The starting design was a 118-residue nanobody set against a largely helical face of an acylphosphatase from a DPANN archaeon.

Target sequence: MRRVKVIIYGDVQGKYFRAGIKEKALFLDLNGYVKNNDDGSVTAILEGDDADIEEMIEFCKEGVRGASVDDVEVIEQDFKEEFDDFEIRY

Starting nanobody, numbered sequentially along the chain: QVKLEESGGGLVQAGGSLRLSCAASGSVSLIFSMGWFRQAPGKEREFVADILMITGVTYYADSVKGRFTIYRDNYKNTVYLQMNSLKPEDTAVYYCNAVTFHNFKQYWGQGTQVTVSS

Structure prediction before any mutation:
């Protein structure tokens, strides 16, 4: 079990992008949340299995329809088992 | 592999309604979204509507918003497009589309003709 903070840069704050991230997180059984940041980037907090987190990171790099991803930053965090679902935060 | 089978097209008078169906088979658990595109003679294929298969979130082209409704039957992996208040401008071949979670690979149905007469 692992925890990462993912920061996604680009044209990524359309309504499709966070919905797509939630869809993939539910598919992978990852917990956490995704939100828009004030600077135009998107943050996702991911808790789960290492292989599933790596697959989510690759999904973020590909970009969901209507988004253009310029860069993805991954920050390792201590696993906390903080979440039991995945949600869009506003 | 995903296979898509469309049905429900036909001829209808302006103001009428049709319901399109698209049944997915094969690796259906890998489907991220299903939806509809359409192509009129001499025009490029255009997006109509789609639905995310786990959460049920829907999206519509502006030209059909309020008239068309996309919905799904979860356990049969079938999506429907209810088309109301049809206009001659809606005349096109309608294609079912599925997008998978892996690399956003796309699958297409054969198309079903919708013809709206005045």
């Amino acid at each position: 079990m692992r925890r990462v903070k993912v920061i996604i840069y680009g044209d990524v704050q359309g309504k499709y992008f966070r919905a797509g991230i939630k869809e993939k997180a539910l598919f992978l059984d990852l917990n956490g949340y995704v939100k828009n940041n004030d600077d135009g980037s998107v943050t996702a907090i991911l808790e789960g299995d290492d292989a599933d987190i790596e697959e989510m990171i690759e999904f973020c790099k590909e970009g969901v329809r209507g988004a253009s991803v310029d860069d993805v930053e991954v920050i390792e965090q201590d696993f906390k088992e903080e979440f039991d679902d995945f949600e869009i935060r506003y | 592999q995903v296979k898509l089978e469309e049905s429900g097209g036909g001829l209808v008078q302006a103001g009428g309604s049709l319901r399109l169906s698209c049944a997915a088979s094969g690796s259906v658990s890998l489907i991220f979204s299903m939806g509809w595109f359409r192509q009129a003679p001499g025009k490029e294929r255009e997006f109509v509507a789609d639905i995310l298969m786990i959460t049920g979130v829907t999206y519509y082209a502006d030209s059909v918003k309020g008239r068309f409704t996309i919905y799904r039957d979860n356990y049969k992996n079938t999506v429907y497009l209810q088309m109301n208040s049809l206009k001659p401008e809606d005349t096109a071949v309608y294609y079912c589309n599925a997008v998978t979670f892996h690399n956003f690979k796309q699958y297409w149905g054969q198309g079903t003709q919708v013809t709206v007469s005045s």

CDR2 lay along the target from Lys15 to Phe27, with binder residues 53 to 55 hydrogen-bonding through their backbone to the target's Glu23. CDR1 and CDR3 flanked it, covering the target's Phe27 and Phe59. Nothing was tested in an assay: all structures and effects on binding were model predictions. Each trial altered the template, meaning the best design so far.

## Trial 1

F32Y/S33A/I54F/N103V changed two well-engaged residues: Phe32 lay against the target's Gly20, Glu23 and Phe59, and Ile54 against its Glu23, Leu26 and Phe27. The other two only grazed the target. The variant was predicted to bind far worse. No reliable pose emerged, so no single swap could be blamed.

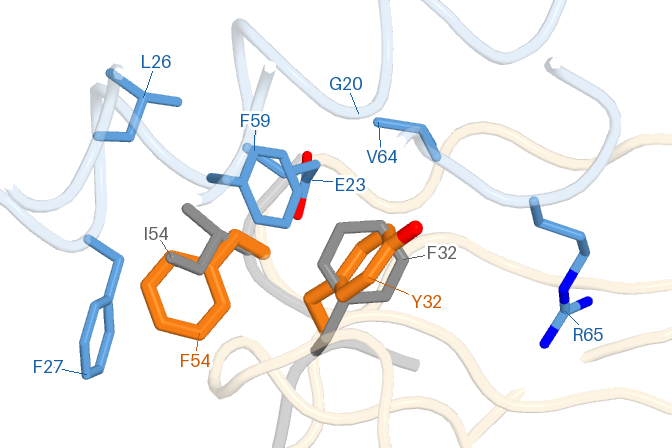
F32Y and I54F near the target's Gly20, Glu23, Leu26, Phe27 and Phe59, with old side chains gray, new ones orange and target residues blue. Only one of the repeated predictions is pictured each time, with dashes for its possible hydrogen bonds; some don't hold up in repeat predictions, and the text doesn't count them.

## Trial 2

F32S/Y59V/F101D replaced Phe32, Tyr59, which rested on the target's Lys15 and Tyr16, and Phe101, which covered its Glu23, Lys24 and Phe27. The design ranked far worse and could not be placed with confidence. Losing three aromatic rings probably removed too much buried surface.

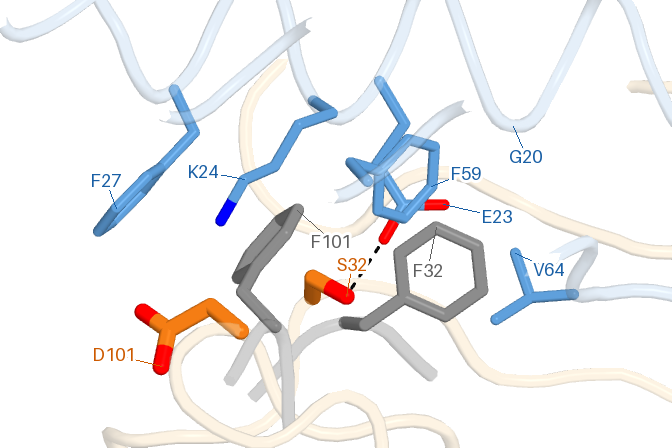
F101D and F32S beside the target's Glu23, Lys24, Phe27 and Phe59.

## Trial 3

D50W removed a salt bridge to the target's Arg65 and a hydrogen bond to its Tyr16. Predicted binding was essentially unchanged, and the template stayed. Trp50 lay against Arg65, so contact between ring and cation may have offset the lost polar bonds.

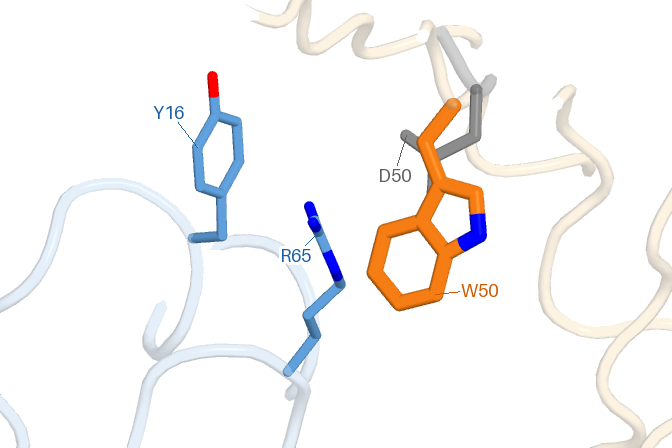
D50W with the target's Tyr16 and Arg65.

## Trial 4

F104L shrank a CDR3 residue that touched the target's Phe59, Glu62, Gly63 and Val64. The swap was predicted to boost binding and gave a new template. Leu104 kept only Phe59 and Val64, suggesting that fit against these nonpolar groups mattered more than reach.

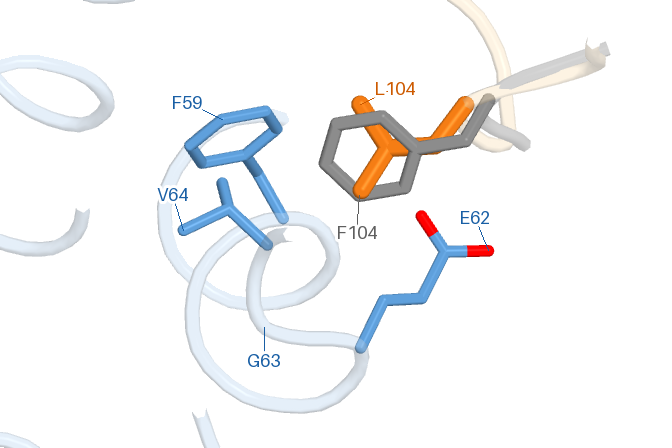
F104L beside the target's Phe59, Glu62, Gly63 and Val64.

## Trial 5

L52F enlarged a CDR2 residue seated on the target's Ala19 and Glu23. This variant underperformed in silico. The ring added Tyr16 and Gly20, but the binder's Phe32, Tyr59 and Leu104 lost hold of Gly20, Lys15 and Val64, respectively. In this setting, the extra bulk may have unsettled its neighbours.

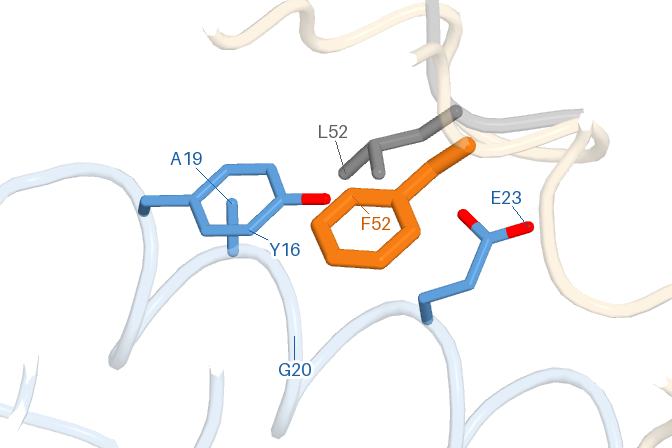
L52F among the target's Tyr16, Ala19, Gly20 and Glu23.

## Trial 6

L52F/F101H/H102I/L104F combined the ring at 52 with three CDR3 swaps, including one at His102, which hydrogen-bonded to the target's Glu55. It ranked level with the template and was not kept. His101 formed an extra hydrogen bond to the target's Lys24, while Ile102 made no lasting contact. Gains and losses may have cancelled.

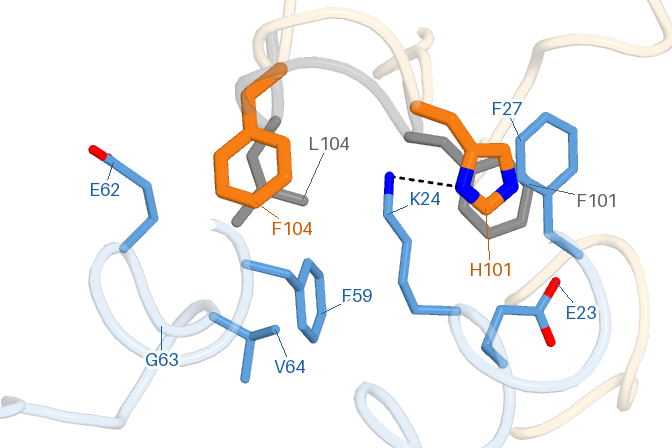
F101H and L104F near the target's Lys24, Phe27, Phe59 and Glu62.

## Trial 7

F32L/L52F/I54F/F101L exchanged aromatic and aliphatic side chains at four positions touching the target's Glu23. The result was a far poorer predicted binder. Leu32 lost the target's Gly20, Phe59 and Val64, and neither Phe54 nor Leu101 packed against Glu23. Shape apparently mattered, since all four positions remained hydrophobic.

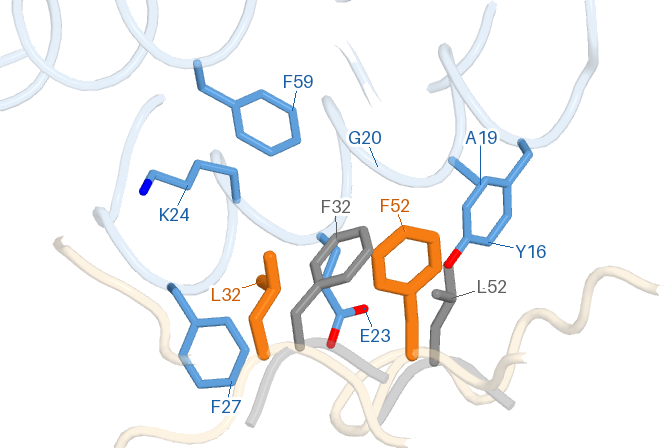
F32L and L52F around the target's Tyr16, Gly20, Glu23 and Phe59.

## Trial 8

L30V shortened a CDR1 residue resting on the target's Phe27. It was predicted to bind about as well, leaving the template in place. Val30 scarcely reached the ring, so this contact probably contributed little.

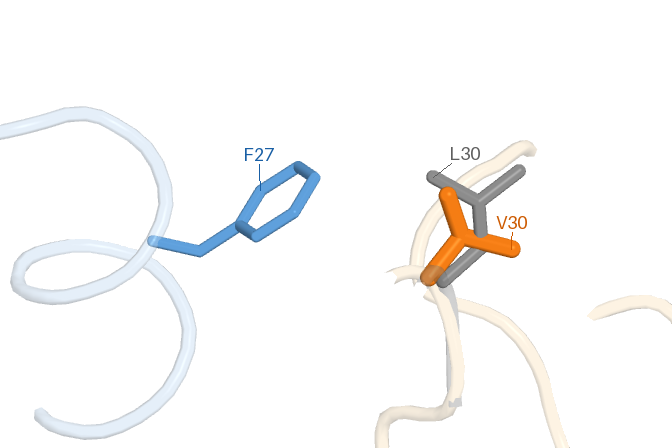
L30V next to the target's Phe27.

## Trial 9

F101H, now alone, altered the ring covering the target's Glu23, Lys24 and Phe27. The ranking hardly moved, and the swap was not adopted. His101 preserved that packing and the backbone hydrogen bond to Lys24, suggesting that a smaller, polar ring could serve equally well.

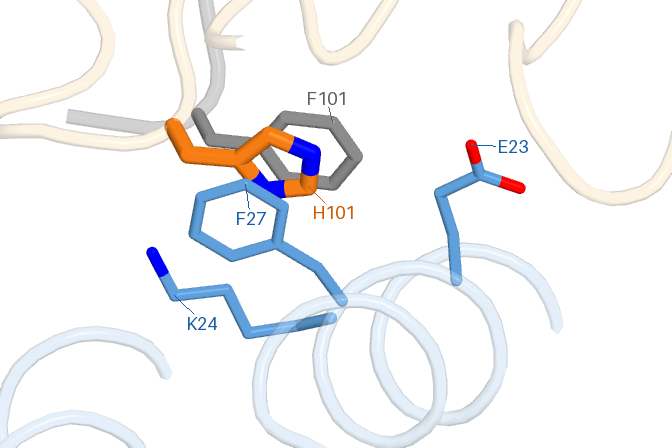
F101H against the target's Glu23, Lys24 and Phe27.

## Trial 10

D50E/L52Q/Y59K/F101Y changed Phe101 and three CDR2 residues that together touched the target's Lys15, Tyr16, Ala19, Glu23 and Arg65. These swaps were predicted to diminish binding sharply, and no dependable pose was found. Glutamine may have suited the nonpolar Ala19 poorly, and Lys59 may have been repelled by the target's Lys15.

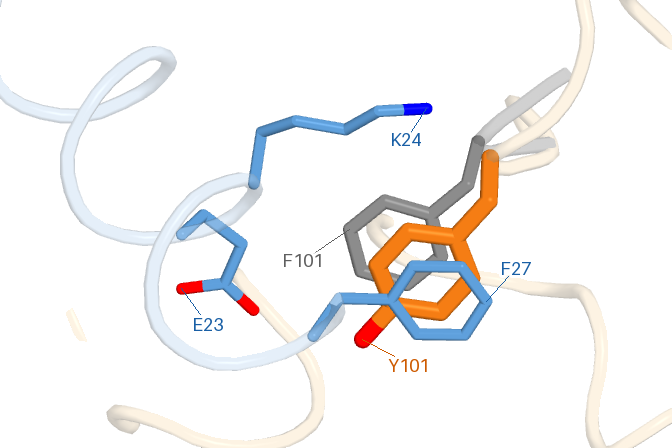
F101Y, overlaid on the template's pose, with the target's Glu23, Lys24 and Phe27.

## Trial 11

S29M/L52H/I54L altered Ser29, which brushed the target's Phe27, along with Leu52 and Ile54 on either side of its Glu23. The variant ranked far worse. Its placement was uncertain, so a disturbed CDR2 fit was only a possible cause.

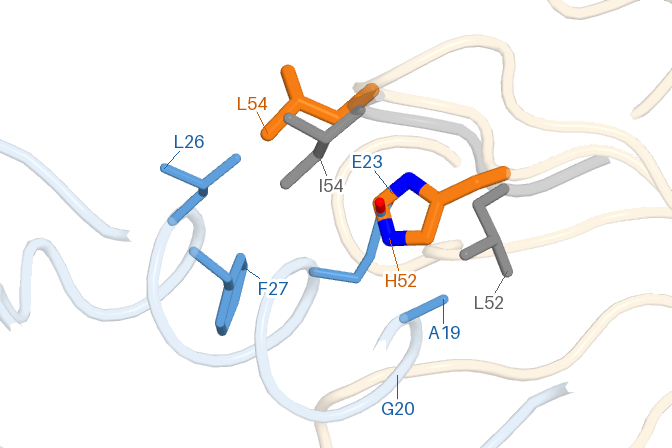
L52H and I54L, overlaid on the template's pose, near the target's Ala19, Glu23, Leu26 and Phe27.

## Trial 12

L30K/F32L/L52I/Y59K changed residues contacting the target's Phe27, Phe59, Ala19 and Lys15, respectively. It underperformed severely in silico and yielded no convincing pose. Leu32 and Lys59 had each appeared in an earlier steep decline, though neither was tried alone.

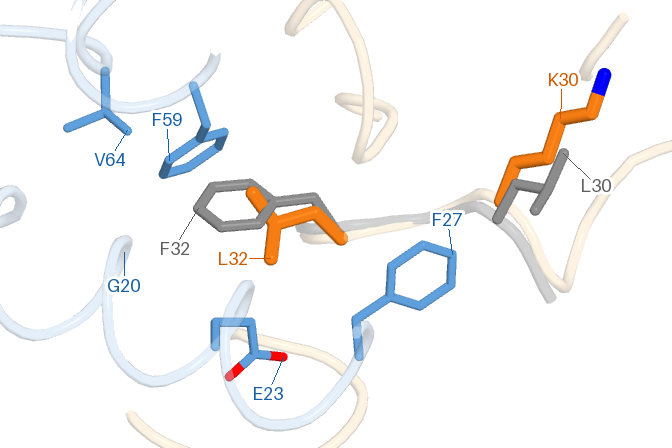
L30K and F32L, overlaid on the template's pose, near the target's Gly20, Phe27 and Phe59.

## Trial 13

M53W/L104F/Q106N changed Met53, whose backbone bonded to the target's Glu23, Leu104 on its Phe59 and Val64, and Gln106, which lacked a stable contact. Predicted binding was far worse. Trp53 kept the backbone bond, but the binder's Leu30 left Phe27 and its Phe101 lost the bond to Lys24. These modest shifts did not fully explain the drop.

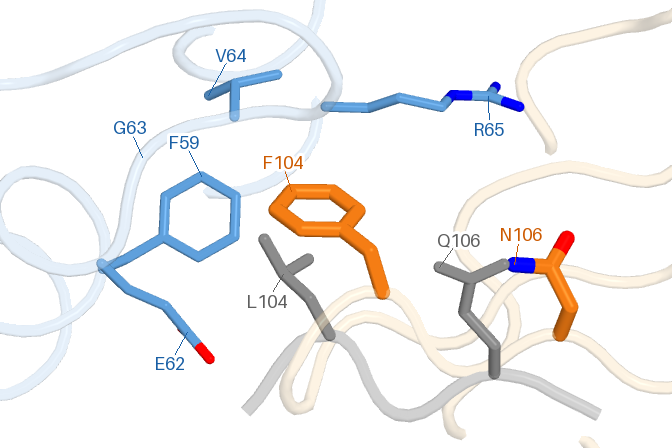
L104F and Q106N with the target's Phe59, Gly63 and Val64.

## Trial 14

L52F/V57M/F101H/L104M revisited three positions facing the target's Ala19, Lys24 and Phe59, and changed Val57, which had no persistent contact. The combination outperformed the template in silico and replaced it. Met57 reached the target's Ala19 and Ile88, His101 hydrogen-bonded to its Lys24, and the binder's His102 engaged Glu55 more fully. Met104 retained Phe59. Since L52F alone had ranked worse, its value seemed to depend on the accompanying swaps.

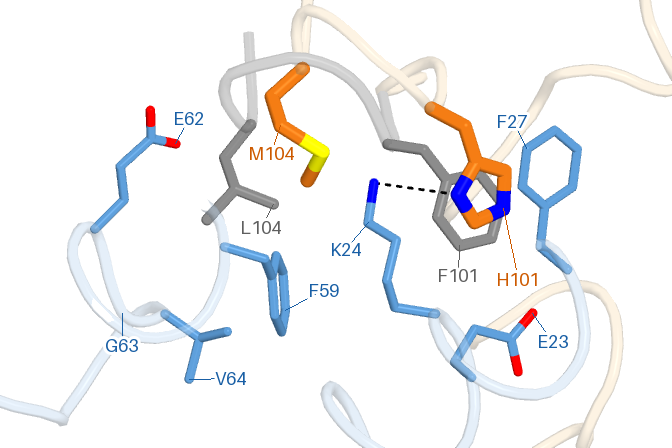
F101H and L104M near the target's Lys24, Phe27 and Phe59.

## Trial 15

M57V/H101F/H102Y/M104Q reversed two of those swaps and replaced His102, on the target's Phe27 and Glu55, and Met104, on its Phe59. This was a poorer predicted binder. Val57 fell short of Ile88, Tyr102 lost Glu55, and Gln104 traded Phe59 for a hydrogen bond to Glu62. Any of these losses could have contributed.

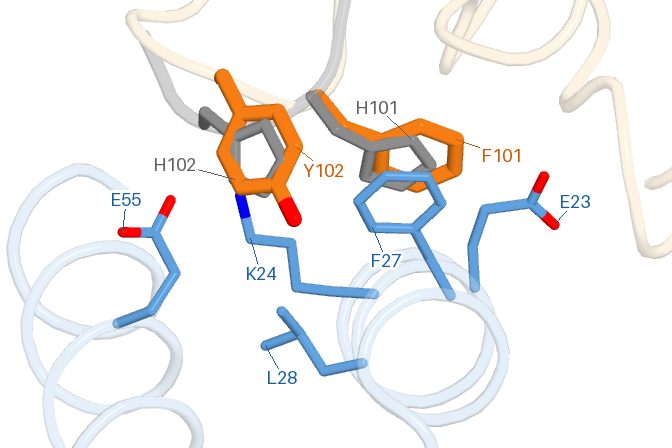
H101F and H102Y beside the target's Lys24, Phe27 and Glu55.

## Trial 16

F32Y/M53R/Y59F changed Phe32, on the target's Gly20, Glu23 and Phe59, Met53, backbone-bonded to Glu23, and Tyr59, by now touching only Tyr16. The variant was predicted to bind better and became the template. Tyr32 and Arg53 kept their predecessors' contacts, while the binder's Phe59 spread across Lys15, Tyr16 and Ala19. That broader packing may have helped, although no swap was isolated.

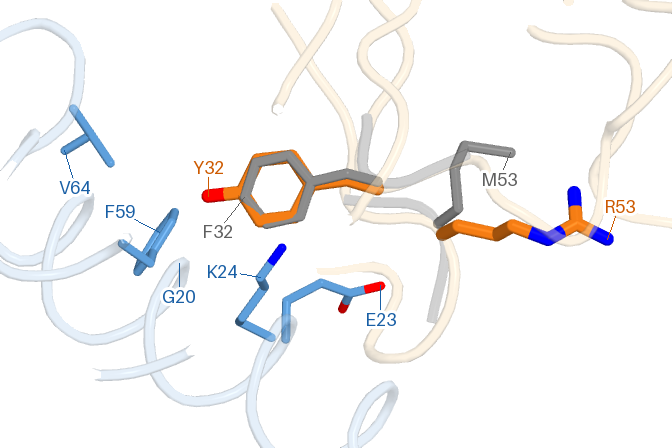
F32Y and M53R near the target's Gly20, Glu23 and Phe59.

## What the predictions favored

Trial 16 gave the best design, which ranked far better than the start and had a confidently modelled interface. It carried F32Y/L52F/M53R/V57M/Y59F/F101H/F104M.

Final sequence: QVKLEESGGGLVQAGGSLRLSCAASGSVSLIYSMGWFRQAPGKEREFVADIFRITGMTFYADSVKGRFTIYRDNYKNTVYLQMNSLKPEDTAVYYCNAVTHHNMKQYWGQGTQVTVSS

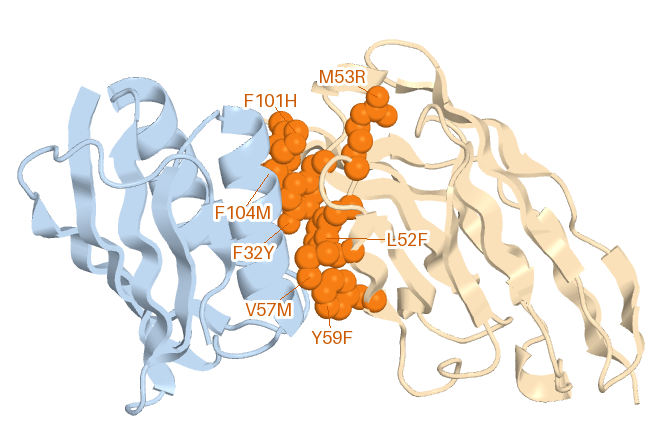
The final complex, with the target pale blue, the binder pale orange and side chains that differ from the start as orange spheres.

The predictions favored a binder that surrounded the target's Glu23, bonding to it through the backbone of residues 53 to 55 and covering nearby surface with rings at 32 and 101. Ile54 lay on the target's Leu26 and Phe27 in every template, and histidine at 102 supplied hydrogen bonds to its Glu55. Position 104 did best with leucine or methionine against the target's Phe59. In the best design, phenylalanines at 52 and 59 and methionine at 57 covered the target's Tyr16, Ala19 and Ile88, though Phe52 appeared to need suitable partners. Positions 30 and 50 each tolerated a substitution.

The combinations to avoid were those that removed the ring at 32, replaced Ile54, or put polar residues at 52, lysine at 59 or tryptophan at 53. All ranked far worse, but each included several swaps, so the individual causes remained uncertain.